# Reading a minibinder's interface with glycine cleavage system H protein

We start with an 87-residue helical minibinder whose first two helices lie against the strands and loops of our target, the glycine cleavage system H protein of *Dinoroseobacter shibae*.

Target: MPTTYYTDDHEWIEVEDDTATIGITKHAAEQLGEVVFIELQPEGETFVKGDEIGVVESVKAASDIFAPVTGEILEANAALVETPAELNEDPEGNSWLYKIKLSDPGELSELLDAEGYAALIG

Starting binder: QTERERAEKVARLLRKFENSLEIAKERARVLGVELLKVELERFRFTRNERLPMEYAAAPPHLKARVERGIAEYDAFIADLERKIAAN

Co-folded model of the target and the binder:
């Protein structure tokens, strides 16, 4: 079964084997409001945990997306980039941002589980 | 962080900032005033809070590239301010 972790910056990462799916939490999408623009990095780019790997912009504000773990982009959700408002609809499901290959699975131990994230957003 | 890792991080962030600027210049041609204000705040934050840190961290061979990035950001910020003021 896949396992989901969270960051202090309101990203989620769902891990299965050596790959993962990344997005922003429902909480983050709600705080942003109506999303009008998403900027993602292309497939094949590598990144290190904590790198800025994208931008989500609402009618009110822009927010950086930070890498939860070190990895390589396998797929960026191009359909979502073309229709950014879908991020408000299903941010933790169909409106994922990236699918990645994990480079350092040990980094997952530094992340929050669901209980830890619930406590963070309180 | 090793010096090599710091230099690599600066290079990655600078590439991202340069790409963001290229995209934003095209968007600014068609954005309404409220979204121009959102872009202005985003670019001011990078200019004032991120690019100076990247300059300080940059190895000698990247200093000039960061300086050019700063100048390009300043020019774009001024352009956004003019567009907003024209509305």
């Amino acid at each position: 079964m896949p396992t989901t972790y969270y960051t202090d910056d309101h990203e989620w990462i769902e891990v299965e084997d050596d790959t993962a799916t990344i997005g922003i939490t429902k909480h983050a999408a709600e705080q942003l409001g109506e999303v009008v623009f998403i900027e993602l990095q292309p497939e094949g780019e590598t990144f290190v945990k904590g790198d800025e790997i994208g931008v989500v912009e609402s009618v009110k504000a822009a927010s950086d997306i930070f890498a939860p773990v070190t990895g390589e982009i396998l797929e960026a959700n191009a359909a979502l980039v073309e229709t950014p408002a879908e991020l408000n609809e299903d941010p933790e499901g169909n409106s994922w941002l990236y699918k990645i290959k994990l480079s350092d699975p040990g980094e997952l131990s530094e992340l929050l589980d669901a209980e830890g994230y619930a406590a963070l957003i309180g | 962080q090793t010096e090599r890792e710091r230099a690599e991080k600066v290079a990655r962030l600078l590439r991202k900032f340069e790409n963001s600027l290229e995209i934003a210049k095209e968007r600014a041609r068609v954005l309404g005033v409220e979204l121009l204000k959102v872009e202005l705040e985003r670019f001011r934050f990078t200019r004032n809070e991120r690019l100076p840190m990247e300059y300080a961290a940059a190895p000698p061979h990247l200093k000039a590239r960061v300086e050019r990035g700063i100048a390009e950001y300043d020019a774009f910020i001024a352009d956004l301010e003019r567009k907003i003021a024209a509305n």

On helix 1, Arg12, Arg15, Lys16 and Arg27 form salt bridges with target Asp51, Glu45, Glu52 and Glu57, respectively. On helix 2, Val38 and Arg42 rest around target Ala62. All structures and binding effects here come from computation, not measurement.

Each step mutates the running best, initially this starting binder, and only predicted improvements carry forward.

## 1. Ile23Val

With Ile23Val, binding is expected to decrease relative to the running best. On helix 1, isoleucine touches target Phe37 and Glu39. Valine, one carbon smaller, reaches only Phe37, so the extra reach probably matters.

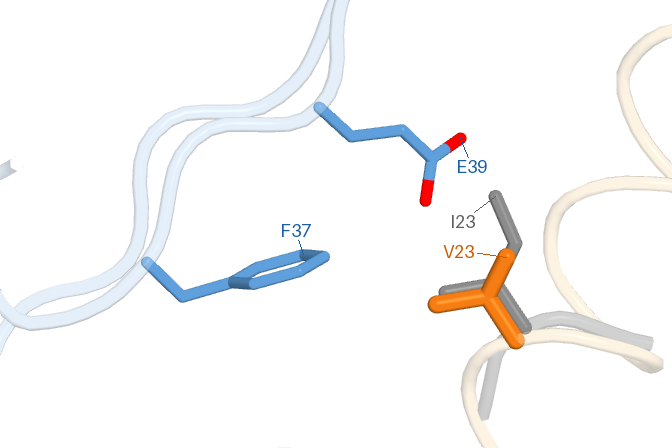
Ile23Val beside target Phe37 and Glu39, with the old side chain gray, the new one orange and target residues blue. The close-ups each come from a single predicted structure, whose polar contacts are dashed; the discussion ignores those that don't recur across predictions.

## 2. Lys16Glu

For Lys16Glu, predicted binding deteriorates sharply. Lysine lies against target Glu52 and pairs with its charge, whereas the variant cannot be placed reliably on the target. Repulsion between the two glutamates is a plausible cause.

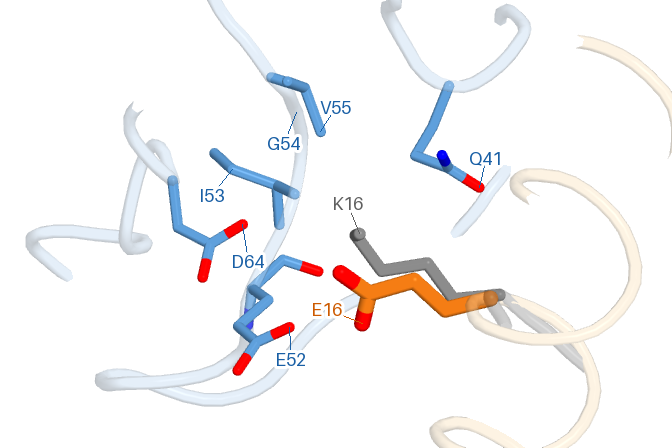
Lys16Glu laid onto the earlier pose, near target Gln41, Glu52 and Ile53.

## 3. Arg42Tyr

The change is Arg42Tyr, and the modelled hold is far looser. From helix 2, arginine rests on target Val55 and Ala62. A rigid, neutral ring may suit this acidic neighborhood poorly, but we have no dependable pose to check.

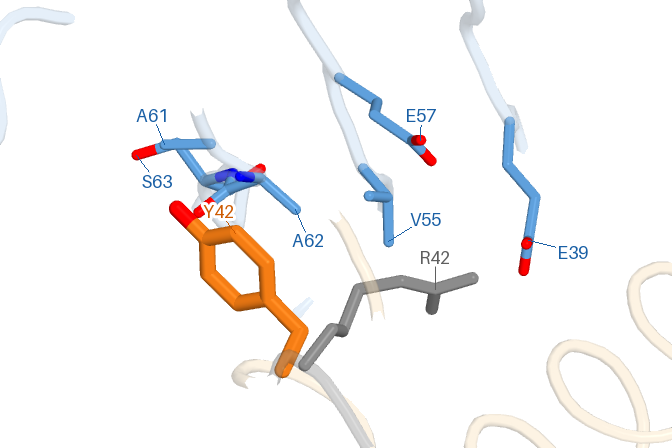
Arg42Tyr laid onto the earlier pose, near target Val55, Glu57 and Ala62.

## 4. Glu39Ile

In silico, Glu39Ile should raise affinity greatly. The glutamate on helix 2 sits near another negative charge, target Glu57. Isoleucine instead meets target Phe37, likely trading repulsion for nonpolar packing.

The binder also shifts. Asn19 gains a hydrogen bond to target Gln41, for example, while Arg27 loses its bridge to target Glu57. We carry Ile39 forward.

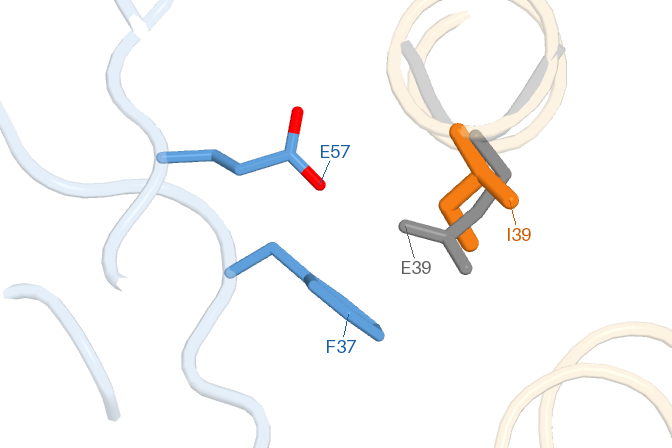
Glu39Ile near target Phe37 and Glu57, with the old binder laid onto the new pose.

## 5. Lys9Arg

For Lys9Arg, computed binding is essentially unaltered. In this pose, neither side chain makes lasting contact with the target from helix 1, and we keep lysine.

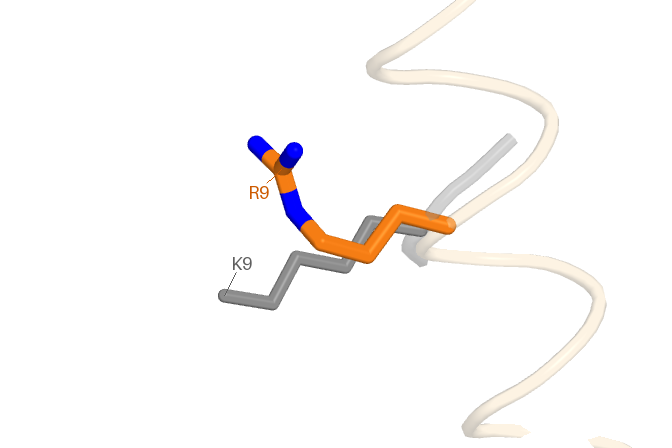
Lys9Arg, with no target residue close enough to draw.

## 6. Leu13Glu

Once we introduce Leu13Glu, binding is expected to fall steeply. Leucine on helix 1 only grazes target Glu52, but glutamate puts a negative charge beside both it and target Asp51. Binder Arg12 and Lys16 lose packing too. Apparently, even a marginal position can be costly when its charge clashes.

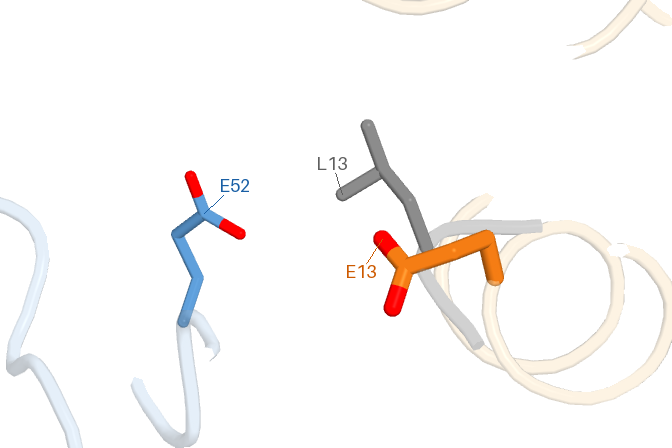
Leu13Glu beside target Glu52.

## 7. Lys16Phe

With Lys16Phe, predicted binding improves over the running best. Lysine now touches target Gln41 and Glu52, forming a salt bridge with the latter. Phenylalanine gives up the bridge, keeps both neighbors and extends over target Ile53 and Gly54. Glycine has no side chain, so it plausibly leaves room for a flat ring against the strand. We keep Phe16.

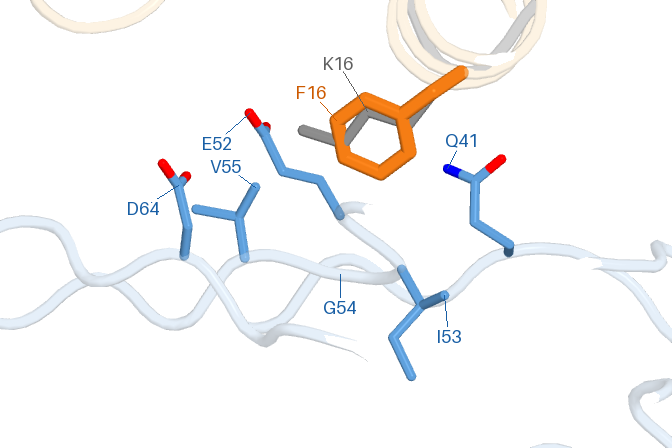
Lys16Phe among target Gln41, Glu52, Ile53 and Gly54.

## 8. Tyr55Arg, Ala75Gly and Lys83Arg

The changes are Tyr55Arg, Ala75Gly and Lys83Arg, and the modelled hold is about the same. These positions on helices 2 and 3 have no steady target contact before or after. We leave all three mutations behind.

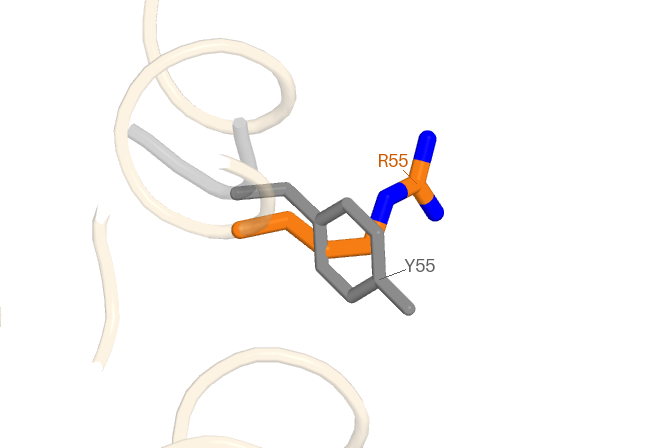
Tyr55Arg, with no target residue near enough to show.

## 9. Lys9Arg, Leu13Gln and Phe45Arg

In silico, Lys9Arg, Leu13Gln and Phe45Arg together should raise affinity. Of the old residues, only Leu13 even brushes the target. Now Arg9 lies on target Val48 and bridges to Asp51, while Gln13 touches target Asp51 and hydrogen-bonds to the backbone of Glu52. On helix 2, Arg45 bonds to the backbone of target Ala62 and pairs with Asp64.

The pose shifts, moving binder Arg12 from target Val48 and Asp51 to Thr46. Lys9Arg alone changed little, so its new role seems to depend on its companions. We carry all three forward without crediting any one.

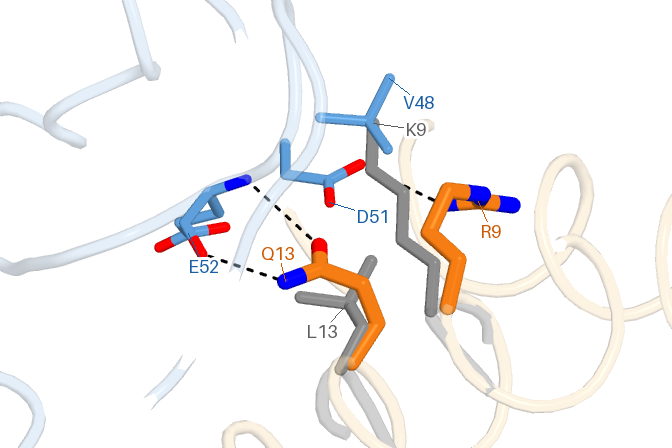
Lys9Arg and Leu13Gln near target Val48, Asp51 and Glu52, with the old binder laid onto the new pose.

## 10. Phe17Glu

For Phe17Glu, we compute weaker binding. The ring on helix 1 leans on target Glu52, whereas glutamate finds no stable partner. Lost packing and added negative charge could both contribute.

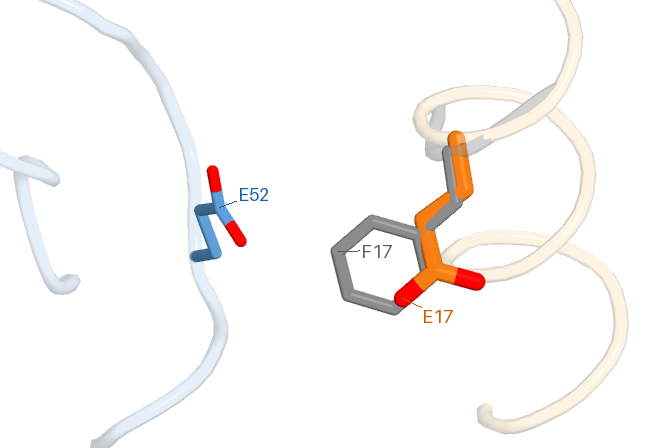
Phe17Glu beside target Glu52.

## 11. Arg42Thr

With Arg42Thr, binding is expected to drop far below the running best. Arginine spans target Val55, Glu57 and Ala62, pairing with the glutamate. Threonine offers just a hydrogen bond to Glu57, and as the pose shifts, binder Arg9 leaves target Val48 and Asp51. Taken with tyrosine, this suggests the site wants a long, flexible, positive side chain.

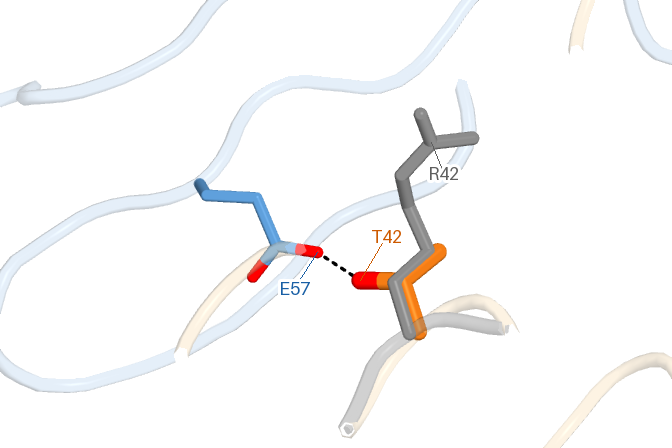
Arg42Thr near target Glu57, with the old binder laid onto the new pose.

## 12. Arg9Ile, Arg27Trp and Leu35Ser

With Arg9Ile, Arg27Trp and Leu35Ser, predicted binding deteriorates greatly. Both arginines' salt bridges, to target Asp51 and Glu57, disappear. Ile9 disengages, although Trp27 keeps target Phe37 and adds Val81 and Glu82. Ser35 swaps leucine's packing on target Val59 for a faint touch on Val36. The pose moves as well, so we cannot divide the blame.

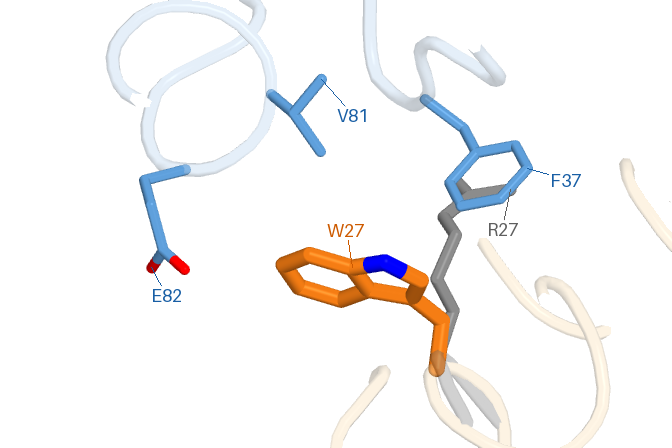
Arg27Trp near target Phe37, Val81 and Glu82, with the old binder laid onto the new pose.

## 13. Arg9Phe

The change is Arg9Phe, and the modelled hold is much looser. Phenylalanine merely skims target Asp51, losing arginine's salt bridge there and its packing on Val48. The binder shifts, and Arg12 returns from target Thr46 to Asp51. We can infer that Arg9 helps maintain the running best's pose.

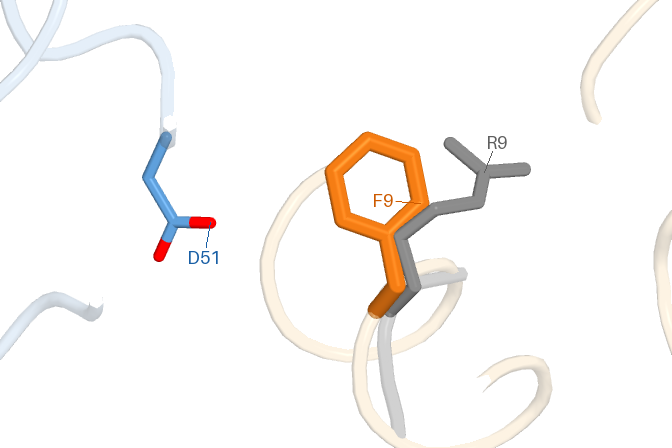
Arg9Phe near target Asp51, with the old binder laid onto the new pose.

## 14. Leu35Gln

In silico, Leu35Gln should leave affinity about level. On helix 2, leucine rests against target Val59, while glutamine hydrogen-bonds to target Glu57 and the backbone of Ser58. The exchange seems roughly even, and leucine stays.

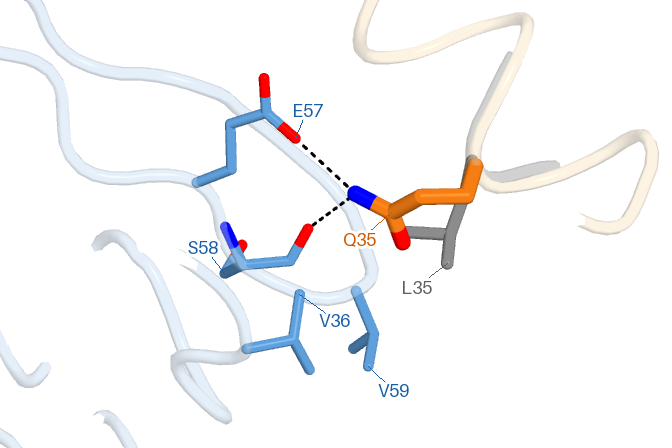
Leu35Gln among target Val36, Glu57, Ser58 and Val59.

## 15. Phe16Ser

Computed binding is weaker for Phe16Ser. Serine hydrogen-bonds to target Gln41 but gives up the ring's coverage of Glu52, Ile53 and Gly54. Broad packing again appears more valuable here than a polar link.

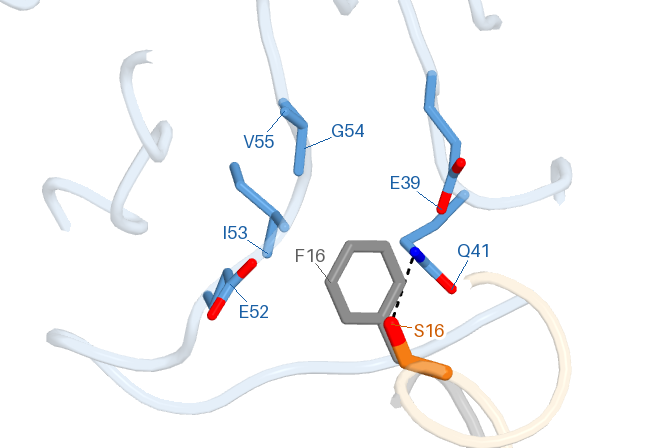
Phe16Ser among target Gln41, Glu52, Ile53 and Gly54.

## 16. Ser20Glu, Ile39Val and Arg65Trp

Once we combine Ser20Glu, Ile39Val and Arg65Trp, binding is expected to decrease. Ser20 on helix 1 hydrogen-bonds to target Glu39. Its replacement touches that residue and target Val55, but brings like charges together. Binder position 39 grazes target Glu57 either way, and position 65 stays out of contact. Repulsion is a reasonable suspect, though this step does not isolate it.

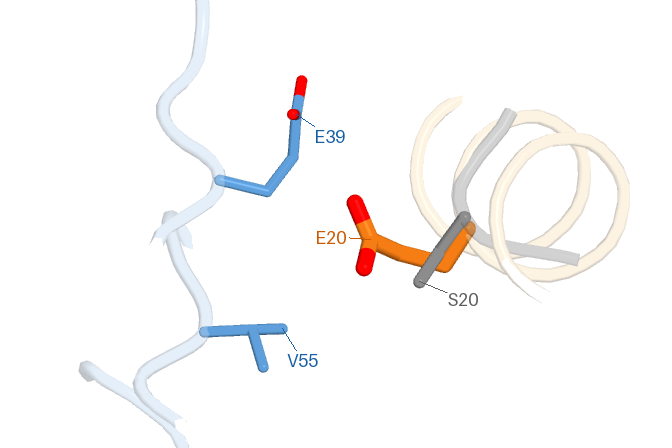
Ser20Glu beside target Glu39 and Val55.

## 17. Gly69Ala

With Gly69Ala, predicted binding holds steady. Alanine generally suits a helix better, but neither residue engages the target from helix 3. The running best keeps glycine.

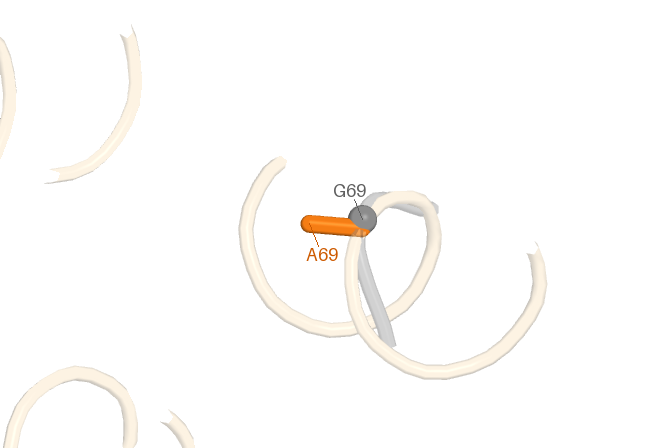
Gly69Ala, with no target residue within drawing range.

## 18. Arg12Trp, Gln13Arg and Phe16Ile

The changes are Arg12Trp, Gln13Arg and Phe16Ile, and the modelled hold is far looser. Trp12 exchanges hydrogen bonds with target Thr46 for packing on Glu45 and Phe47. Arg13 bridges to target Asp51 but lacks glutamine's bond to the Glu52 backbone. Of the ring's partners, Ile16 retains only target Gln41. Together, the losses apparently outweigh the new contacts.

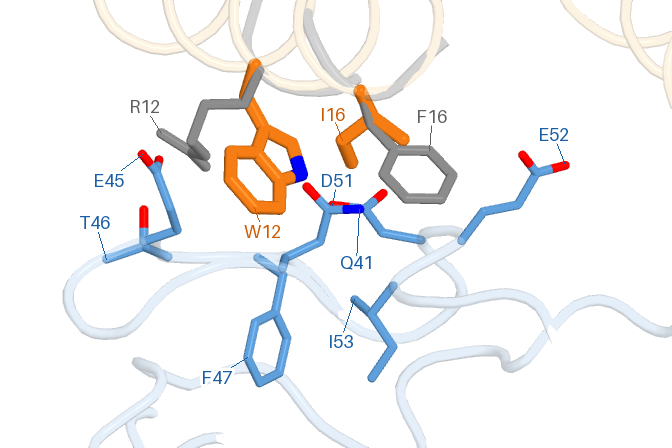
Arg12Trp and Phe16Ile near target Gln41, Glu45, Thr46, Phe47 and Glu52.

## 19. Ile23Glu, Glu26Ala and Ile39Thr

In silico, Ile23Glu, Glu26Ala and Ile39Thr should lower affinity. Glu23 keeps isoleucine's contact with target Phe37 but loses target Glu39. Binder position 26 has no steady partner either way, and Thr39 turns a light touch on target Glu57 into a hydrogen bond. Lost packing at position 23 would echo the valine variant, but the mutations are not separated here.

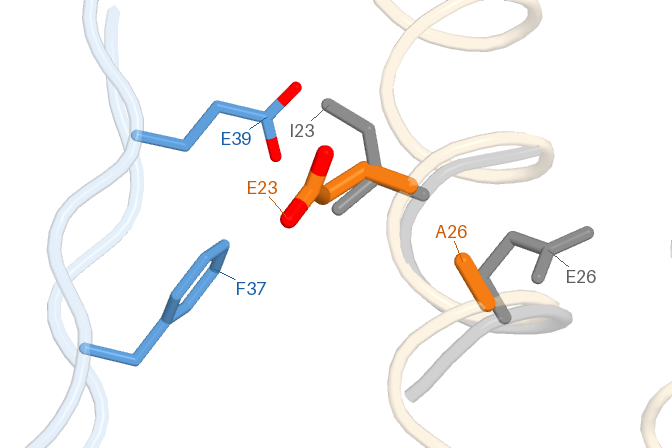
Ile23Glu and Glu26Ala, shown with target Phe37 and Glu39.

## What this target wants

Our overall best comes from step 9 and carries Lys9Arg, Leu13Gln, Lys16Phe, Glu39Ile and Phe45Arg. It is predicted to bind far better than the start, with a confidently modelled interface.

Final binder: QTERERAERVARQLRFFENSLEIAKERARVLGVELLKVILERFRRTRNERLPMEYAAAPPHLKARVERGIAEYDAFIADLERKIAAN

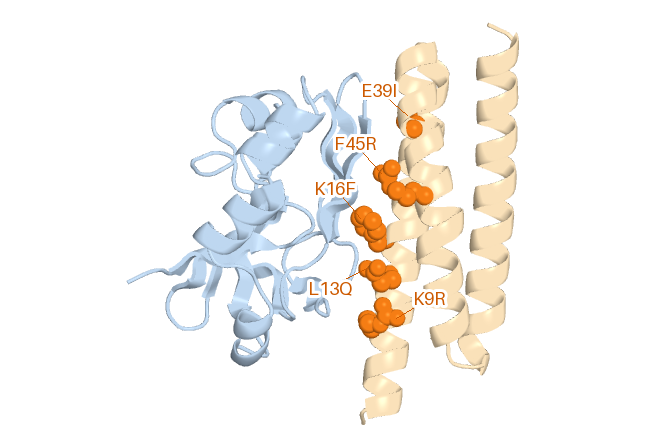
The final complex, with the target pale blue, the binder pale orange and side chains that differ from the start as orange spheres.

The predictions favor meeting this acidic surface with well-placed arginines. The clearest cases are binder Arg9 at target Asp51 and binder Arg42 at target Glu57. Arg15, Arg27 and Arg45 add salt bridges, while Arg12, Gln13 and Ser20 supply hydrogen bonds, though their individual worth is less certain.

They also favor substantial nonpolar side chains between those charges: phenylalanine at binder positions 16 and 17, around target Glu52, and isoleucine at 23, against target Phe37. Binder position 39 does much better with isoleucine than glutamate, and 35 accepts leucine or glutamine.

What should we avoid? The predictions disfavor glutamate at binder positions 13, 16, 17 and 39, and possibly at 20 and 23. They also argue against shrinking Phe16 or Ile23 and against replacing Arg9 or Arg42 with neutral residues, and they suggest little to gain from mutations away from the interface.